# Side-chain edits in a nanobody directed at a DUF4412 domain-containing protein

The target was a DUF4412 domain-containing protein from a Bacteroidota bacterium: MQRWWAFVLWSSLTLGSSRAYAQGEVFKAPTRPFEGFIFYKVRFRGPAAESLKENNPPTEMQLYIRGNRFLINEAGGNFPISRLYDPDSDWMYVLDPLYKRAFKYEKYRKKARNYPATYTGDSLQILGLWCYEFVVKKPDEEITYYVNPKYRVDLSLFAGKKRAQAFFLNEGLYGAIPLKMIRKRKDLTIEVVAYIVKAIRLDPRTLKIPKDYEILGYDYRR

The starting binder was a nanobody of 123 residues: QVQLQESGGGLVQAGSSLRLACAATGSTSGIALMGWYRQAPGKQRGMVAIIGNFQMRIYADSVKGRFTISRDNAKNTVYLQMNSLKPEDTATYYCHAITKVEYGDTYSSEDYWGQGTQVTVSS

This is the structural model for those sequences.
Amino acid sequence: MQRWWAFVLWSSLTLGSSRAYAQGEVFKAPTRPFEGFIFYKVRFRGPAAESLKENNPPTEMQLYIRGNRFLINEAGGNFPISRLYDPDSDWMYVLDPLYKRAFKYEKYRKKARNYPATYTGDSLQILGLWCYEFVVKKPDEEITYYVNPKYRVDLSLFAGKKRAQAFFLNEGLYGAIPLKMIRKRKDLTIEVVAYIVKAIRLDPRTLKIPKDYEILGYDYRR
Amino acid sequence: QVQLQESGGGLVQAGSSLRLACAATGSTSGIALMGWYRQAPGKQRGMVAIIGNFQMRIYADSVKGRFTISRDNAKNTVYLQMNSLKPEDTATYYCHAITKVEYGDTYSSEDYWGQGTQVTVSS
């Protein structure tokens, strides 16, 4: 009796999760984690975009990654911003090369919510790479991701790392690094599209805080 | 429509230094990356060094510590300082640039190559 009930529930969950099963098929083959860099353009659309653009937000983003070390540069706005994750300390840092300083930062604590990524069945080419379309629906926002399964991080390298923050740290996409993202809110759409993808060996020392930098903490909890 | 002109190649003895230069002309404002590649006879063209507009420098393992890439933004010129040259560094060295291309609602890139300059390192 309980076996039949559990089998029925399993079948219902499987049927209701047919896209999740197809999603697993996209990522089934083992691959080496991506190492190298990806450069993105950022565009703003919708009724709120013109007001936002008056504040000169970043229009470019650059990702450099090797293993569980990454650097994200934001450019084209008023001030360039470099964000580095150091897995040894498990801190995110904002780099200030002018004064040779690195500032620890931590996001606000929020309840964790897992929003599933759903494969739509659609695909397109980005930079000659077949990318598969996944959607994440949140109450106030819908995010569309375009991912190639050969371009992903090894999420196991981030196990137990609480402070790593990046757009590609998403279990629902098995660590796939989006080559295109569309974040759609009521009055604003943000589009992020890769224009360079280069798989290349990086020296891990270029993804560390330089030795002559002063490391400073910011404690926003006080 | 970017043109790349290399200079500075030649024949030198092992242990010597050379400095290659690559001047970019034309529509240079869209250049996202510049770099140097090399090709020895019978081998595929391989990356030597890349420099981006955010001062990230990337080197092949075989040249790290011996070669330095740099950029003069005022001249749109990229340099490769090659120290402690070895016979294994013998190759044609090509300047490379990647430009950002916008069309429609998407982006891509285009590659531009120089004609190459020969570097020969004798033992």

The site lay mostly on the target's strands. It combined a hydrophobic patch (Phe37, Phe39, Tyr195, Ile196 and the loop residue Ile200) with a basic group (Lys41, Arg43, Arg45) and the polar Glu60 and Gln62. All structures and binding outcomes described here came from computation rather than experiment. Each mutant was compared with the parent sequence, meaning the best design at that point. Numbering is sequential along each chain and follows no antibody scheme.

1. The first mutant carried Y107S in CDR3, where the tyrosine had rested against target Lys41 and Arg43. With this edit in place, the target was predicted to be engaged less well than by the parent sequence, which was retained. The serine only grazed target Leu127, Val193, Ala194 and Tyr195, suggesting that a small polar group could not replace the lost nonpolar contact.

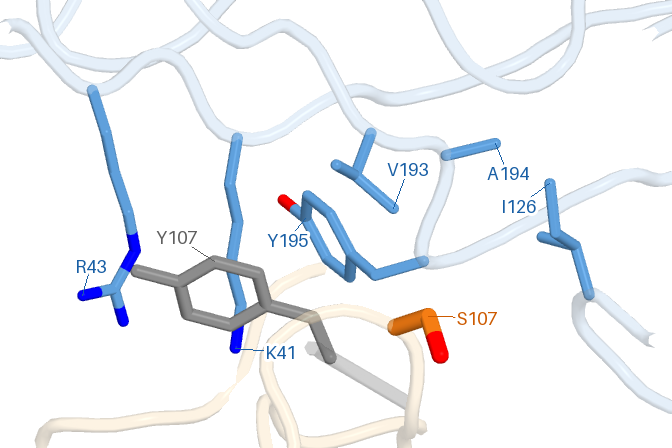
Y107S near target Lys41, Arg43 and Tyr195, with the old side chain in gray, the new one in orange and target residues in blue. Each close-up shows one of several predicted models, with close polar atoms joined by dashes; the text follows the consensus of the predictions, so the two can differ.

2. L33F altered a CDR1 leucine that sat against target Phe37, Phe39 and Ile196. The mutant was predicted to bind far less strongly and was discarded. It could not be placed reliably on the target, perhaps because a rigid ring was too bulky for this part of the hydrophobic patch.

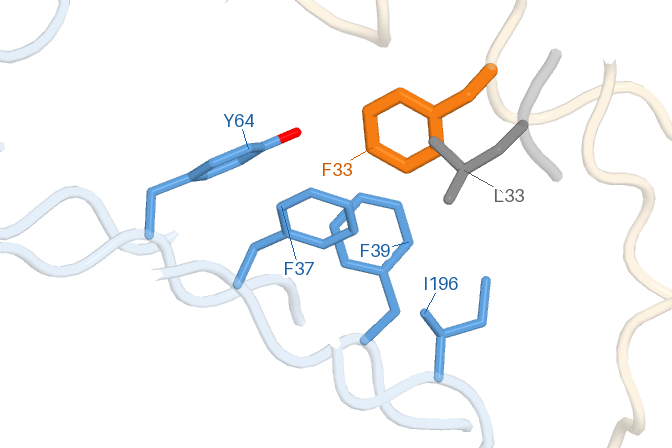
L33F beside target Phe37, Phe39, Tyr64 and Ile196.

3. I98D + D105W changed two CDR3 residues. Ile98 had contacted target Ile196, while Asp105 had formed salt bridges with target Arg43 and Arg45 and a backbone hydrogen bond to Arg43. The prediction, in short, was much worse binding, and neither edit was kept. The nanobody adopted a different pose, in which Asp98 had no stable partner and Trp105 brushed target Lys180, Val192 and Val193. Either the charge beside a hydrophobic surface or the loss of the salt bridges could have been responsible.

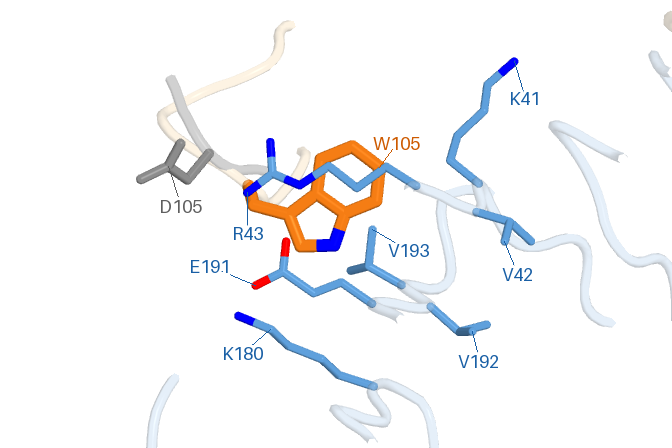
D105W with target Arg43, Lys180, Val192 and Val193.

4. L33I + K100L combined edits in CDR1 and CDR3. Leu33 had touched target Phe37, Phe39 and Ile196. Lys100 had paired with target Glu60 and leaned on Tyr195, but lay near the like charge of target Lys41. Given these edits, the mutant was expected to surpass the parent sequence in binding, and it became the new parent. Ile33 kept the same partners, and Leu100 packed against target Lys41 and Tyr195. Relief of charge repulsion may have outweighed the lost salt bridge, although neither edit was tested alone.

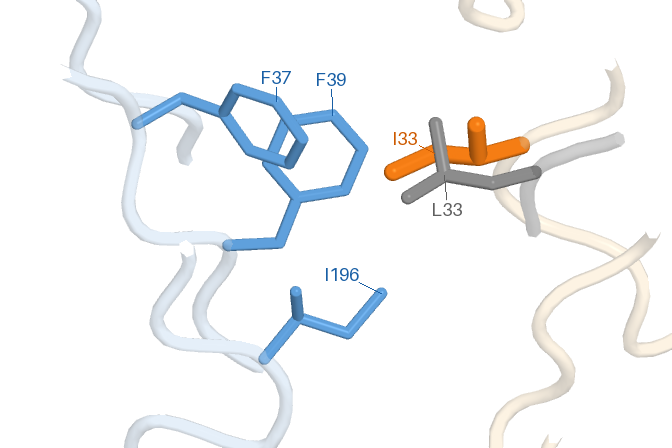
L33I against target Phe37, Phe39 and Ile196.

5. I33F + I50W replaced the isoleucine facing target Phe37, Phe39 and Ile196, together with a CDR2 isoleucine at the edge of target Ile200. For this pair, computed binding was far lower, and the parent sequence stood. No dependable pose emerged. The result was consistent with that of L33F, so the tryptophan's own effect remained unknown.

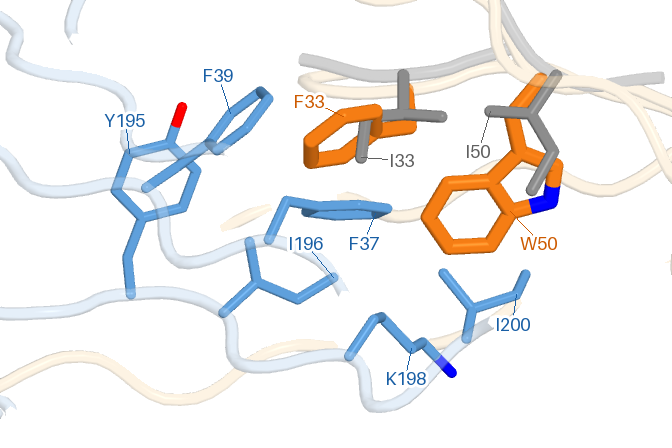
I33F + I50W with target Phe37, Phe39, Ile196 and Ile200.

6. N53I changed a CDR2 asparagine that had hydrogen-bonded to target Gln62. Given this edit, the model anticipated diminished binding, and the asparagine was retained. Ile53 scarcely reached Gln62, and the neighbouring binder residue Phe54 lost contact with target Asn73 and Pro80. The hydrogen bond, which an isoleucine side chain cannot make, may have helped to position the loop.

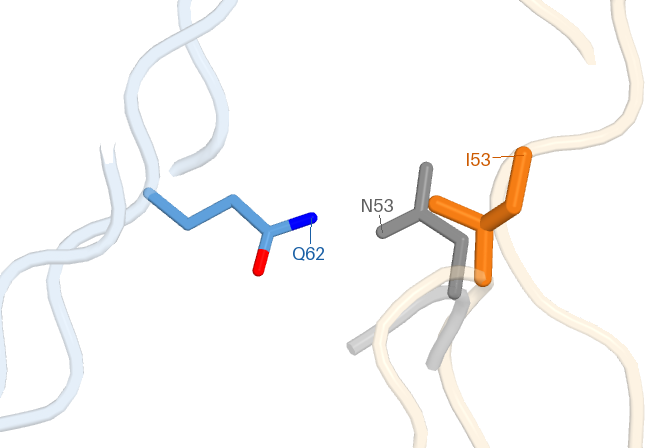
N53I beside target Gln62.

7. F54E exchanged the CDR2 ring that lay against target Asn73, Glu74, Ala75 and Pro80. With glutamate in place, modelled engagement was far poorer than for the parent sequence, and the edit was dropped. The mutant had no well-defined pose. Loss of aromatic packing was a likely cause, possibly compounded by an acid placed near target Glu74.

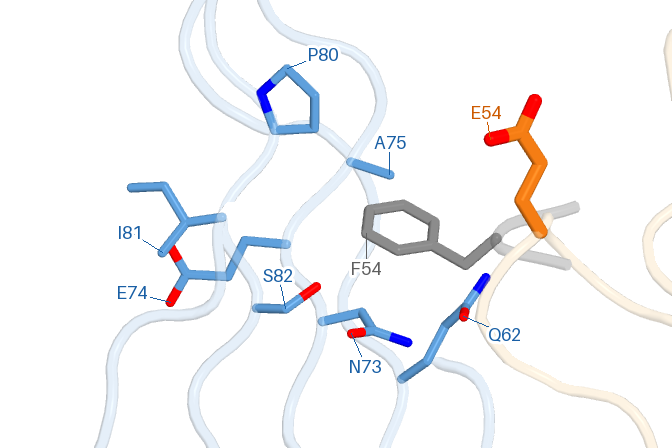
F54E, overlaid on the parent's pose, with target Asn73, Glu74, Ala75 and Pro80.

8. N53Q + S108L altered the hydrogen-bond partner of target Gln62 and a CDR3 serine in slight contact with target Leu127 and Tyr195. By prediction, this mutant bound far less strongly, and it was set aside. Its placement was too uncertain to assign contacts. The longer amide may have spoiled the hydrogen-bond geometry, but the two edits could not be separated.

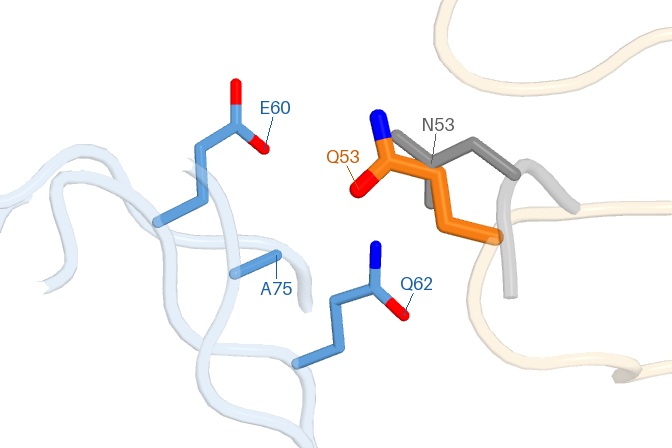
N53Q, overlaid on the parent's pose, with target Glu60, Gln62 and Ala75.

9. I50P changed the CDR2 residue that only skimmed target Ile200. In brief, much worse binding was expected, and the parent sequence was kept. No reliable complex was obtained. So marginal a contact hardly explained the loss; proline, which restricts the backbone and lacks an amide hydrogen, may have distorted the nanobody itself.

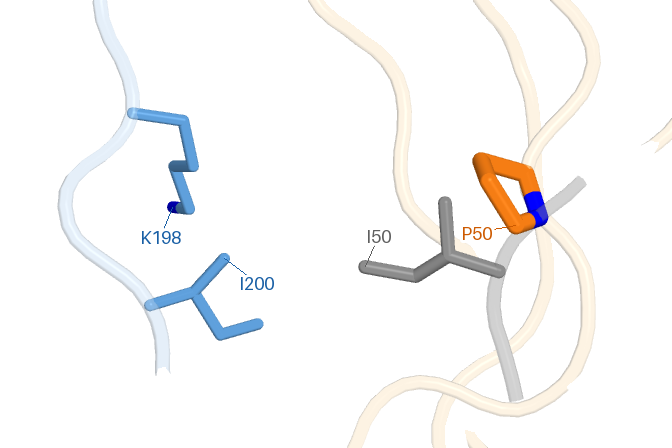
I50P near target Lys198 and Ile200.

10. M56G + D105Y edited CDR2 and CDR3 together. Met56 had rested on target Tyr64 and Thr206, and the backbone of Asp105 had hydrogen-bonded to target Arg43. The mutant was expected to fall far short of the parent sequence in binding and was not carried forward. No pose could be trusted. Lost methionine packing, a looser backbone or removal of an acid near the basic group could each have contributed.

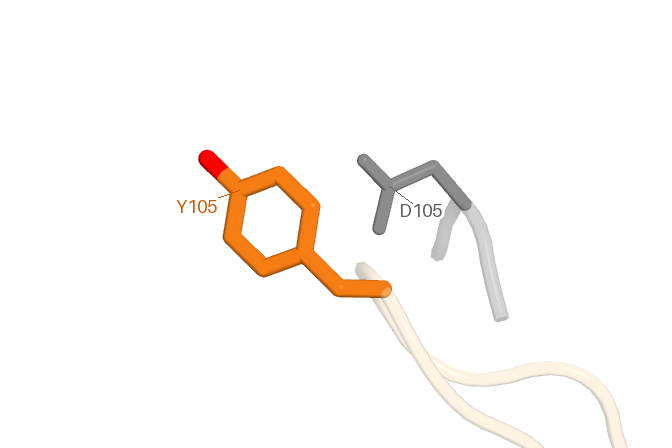
D105Y, with no target residue close enough to be drawn.

11. R57Y replaced a CDR2 arginine in faint contact with target Thr206. For this edit, predicted binding was far lower, and the arginine stayed. The tyrosine touched Thr206 just as faintly, but the hydrogen bond between binder Asn53 and target Gln62 disappeared. The direct contacts did not explain the size of the effect, which may have reflected a change in loop shape.

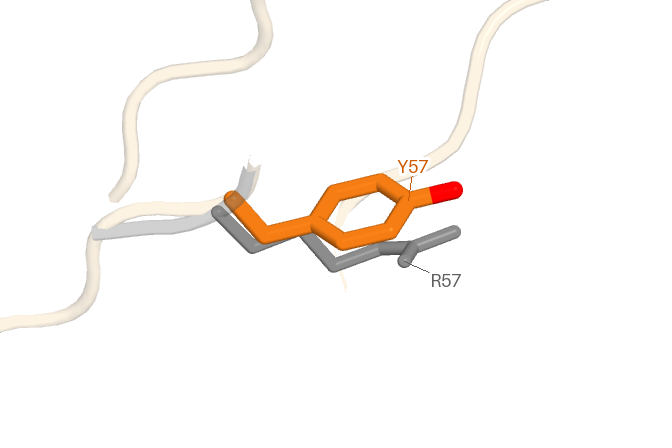
R57Y, with no target residue near enough to appear.

12. Y107V changed the CDR3 tyrosine, which in this parent lay against target Lys41, Arg43 and Val193. Given this edit, the model anticipated improved binding, and the mutant became the parent sequence. Val107 packed against target Lys41 and Tyr195. Binder Glu102 gained packing with Lys41 and salt bridges to Lys41 and Arg43, although binder Lys64 lost its packing against target Asp203. Valine plausibly preserved nonpolar contact that serine had not, while leaving room for the glutamate to reach the basic group.

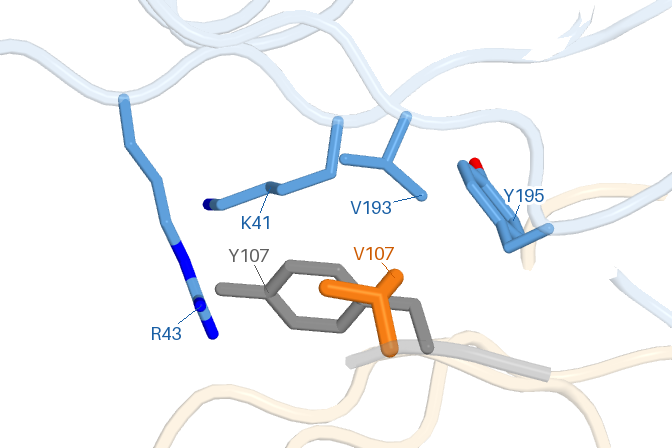
Y107V with target Lys41, Arg43, Val193 and Tyr195.

13. S108D altered the adjacent CDR3 serine, which lightly touched target Tyr195. With aspartate in place, the target was predicted to be engaged about as well as by the parent sequence, and the edit was not adopted. Asp108 merely grazed target Leu127 and Tyr195, while binder Phe54 lost contact with target Gln62. The position seemed peripheral enough to tolerate a small acid.

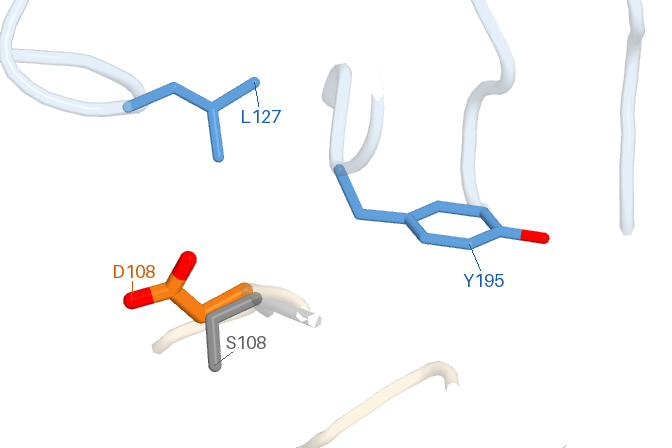
S108D near target Leu127 and Tyr195.

14. A32K replaced a CDR1 alanine that sat against target Phe39 and Tyr195. The mutant was predicted to bind more strongly and became the parent sequence. Lys32 kept both contacts and added a salt bridge to target Glu60, the former partner of binder Lys100. Lysine probably suited the position because its hydrocarbon stem could lie along the rings while its amine reached the acid.

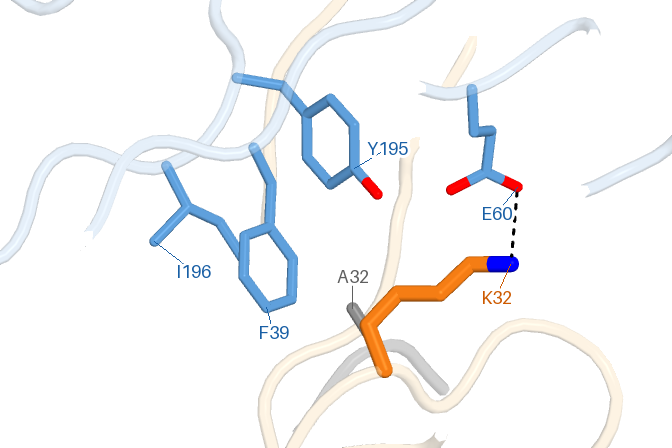
A32K with target Phe39, Glu60, Tyr195 and Ile196.

15. T106Q + S109Y changed two CDR3 residues. Thr106 had brushed target Arg43, and Ser109 had both packed against target Tyr195 and hydrogen-bonded to its backbone. The prediction, in short, was worse binding, and neither edit was kept. Gln106 remained marginal, while Tyr109 lay against target Tyr195 and Ile196 without the hydrogen bond. Binder Lys32 and Val107 gained packing with target Glu60 and Val193, respectively, but binder Ile33 lost target Ile196, and framework Tyr37 lost its hydrogen bond to target Lys198. The new ring may have displaced better contacts, although its effect was not isolated.

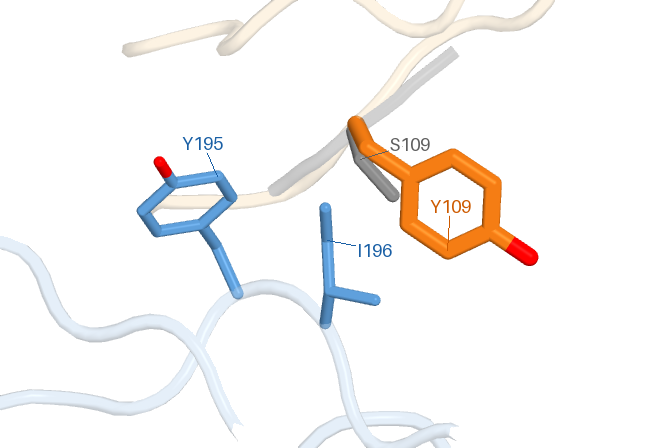
S109Y beside target Tyr195 and Ile196.

The best design overall was mutant 14, carrying A32K + L33I + K100L + Y107V: QVQLQESGGGLVQAGSSLRLACAATGSTSGIKIMGWYRQAPGKQRGMVAIIGNFQMRIYADSVKGRFTISRDNAKNTVYLQMNSLKPEDTATYYCHAITLVEYGDTVSSEDYWGQGTQVTVSS

It was predicted to bind far better than the starting nanobody, and its interface was modelled with confidence.

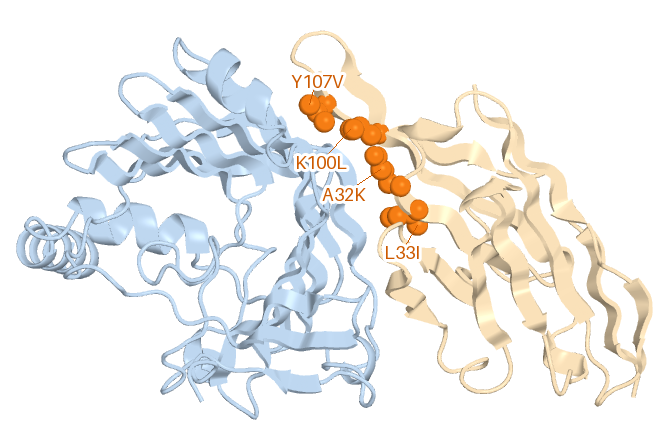
The final complex, with the target in pale blue, the binder in pale orange and the side chains that differ from the start as orange spheres.

Taken together, the predictions favored aliphatic side chains over the target's hydrophobic patch. Binder Ile33 covered target Phe37, Phe39 and Ile196, with binder Met47, Ile58 and Ile98 extending the contact, and binder Leu100 and Val107 met target Tyr195. In CDR2, the preferred arrangement kept Asn53 bonded to target Gln62, an aromatic Phe54, and the original Ile50, Met56 and Arg57.

Around this core, the predictions favored complementary charges: binder Lys32 opposite target Glu60, and binder Glu102 and Asp105 opposite target Lys41, Arg43 and Arg45. Framework Asp61 and Lys64, which were never edited, paired with target Arg201 and Asp203, and the small binder Ser109 reached the backbone of target Tyr195. The binder changes to avoid, on these predictions, were phenylalanine at 33, proline at 50, isoleucine at 53, glutamate at 54, tyrosine at 57 and serine at 107. As positions 50 and 57 indicated, slight contact with the target did not make a residue safe to change.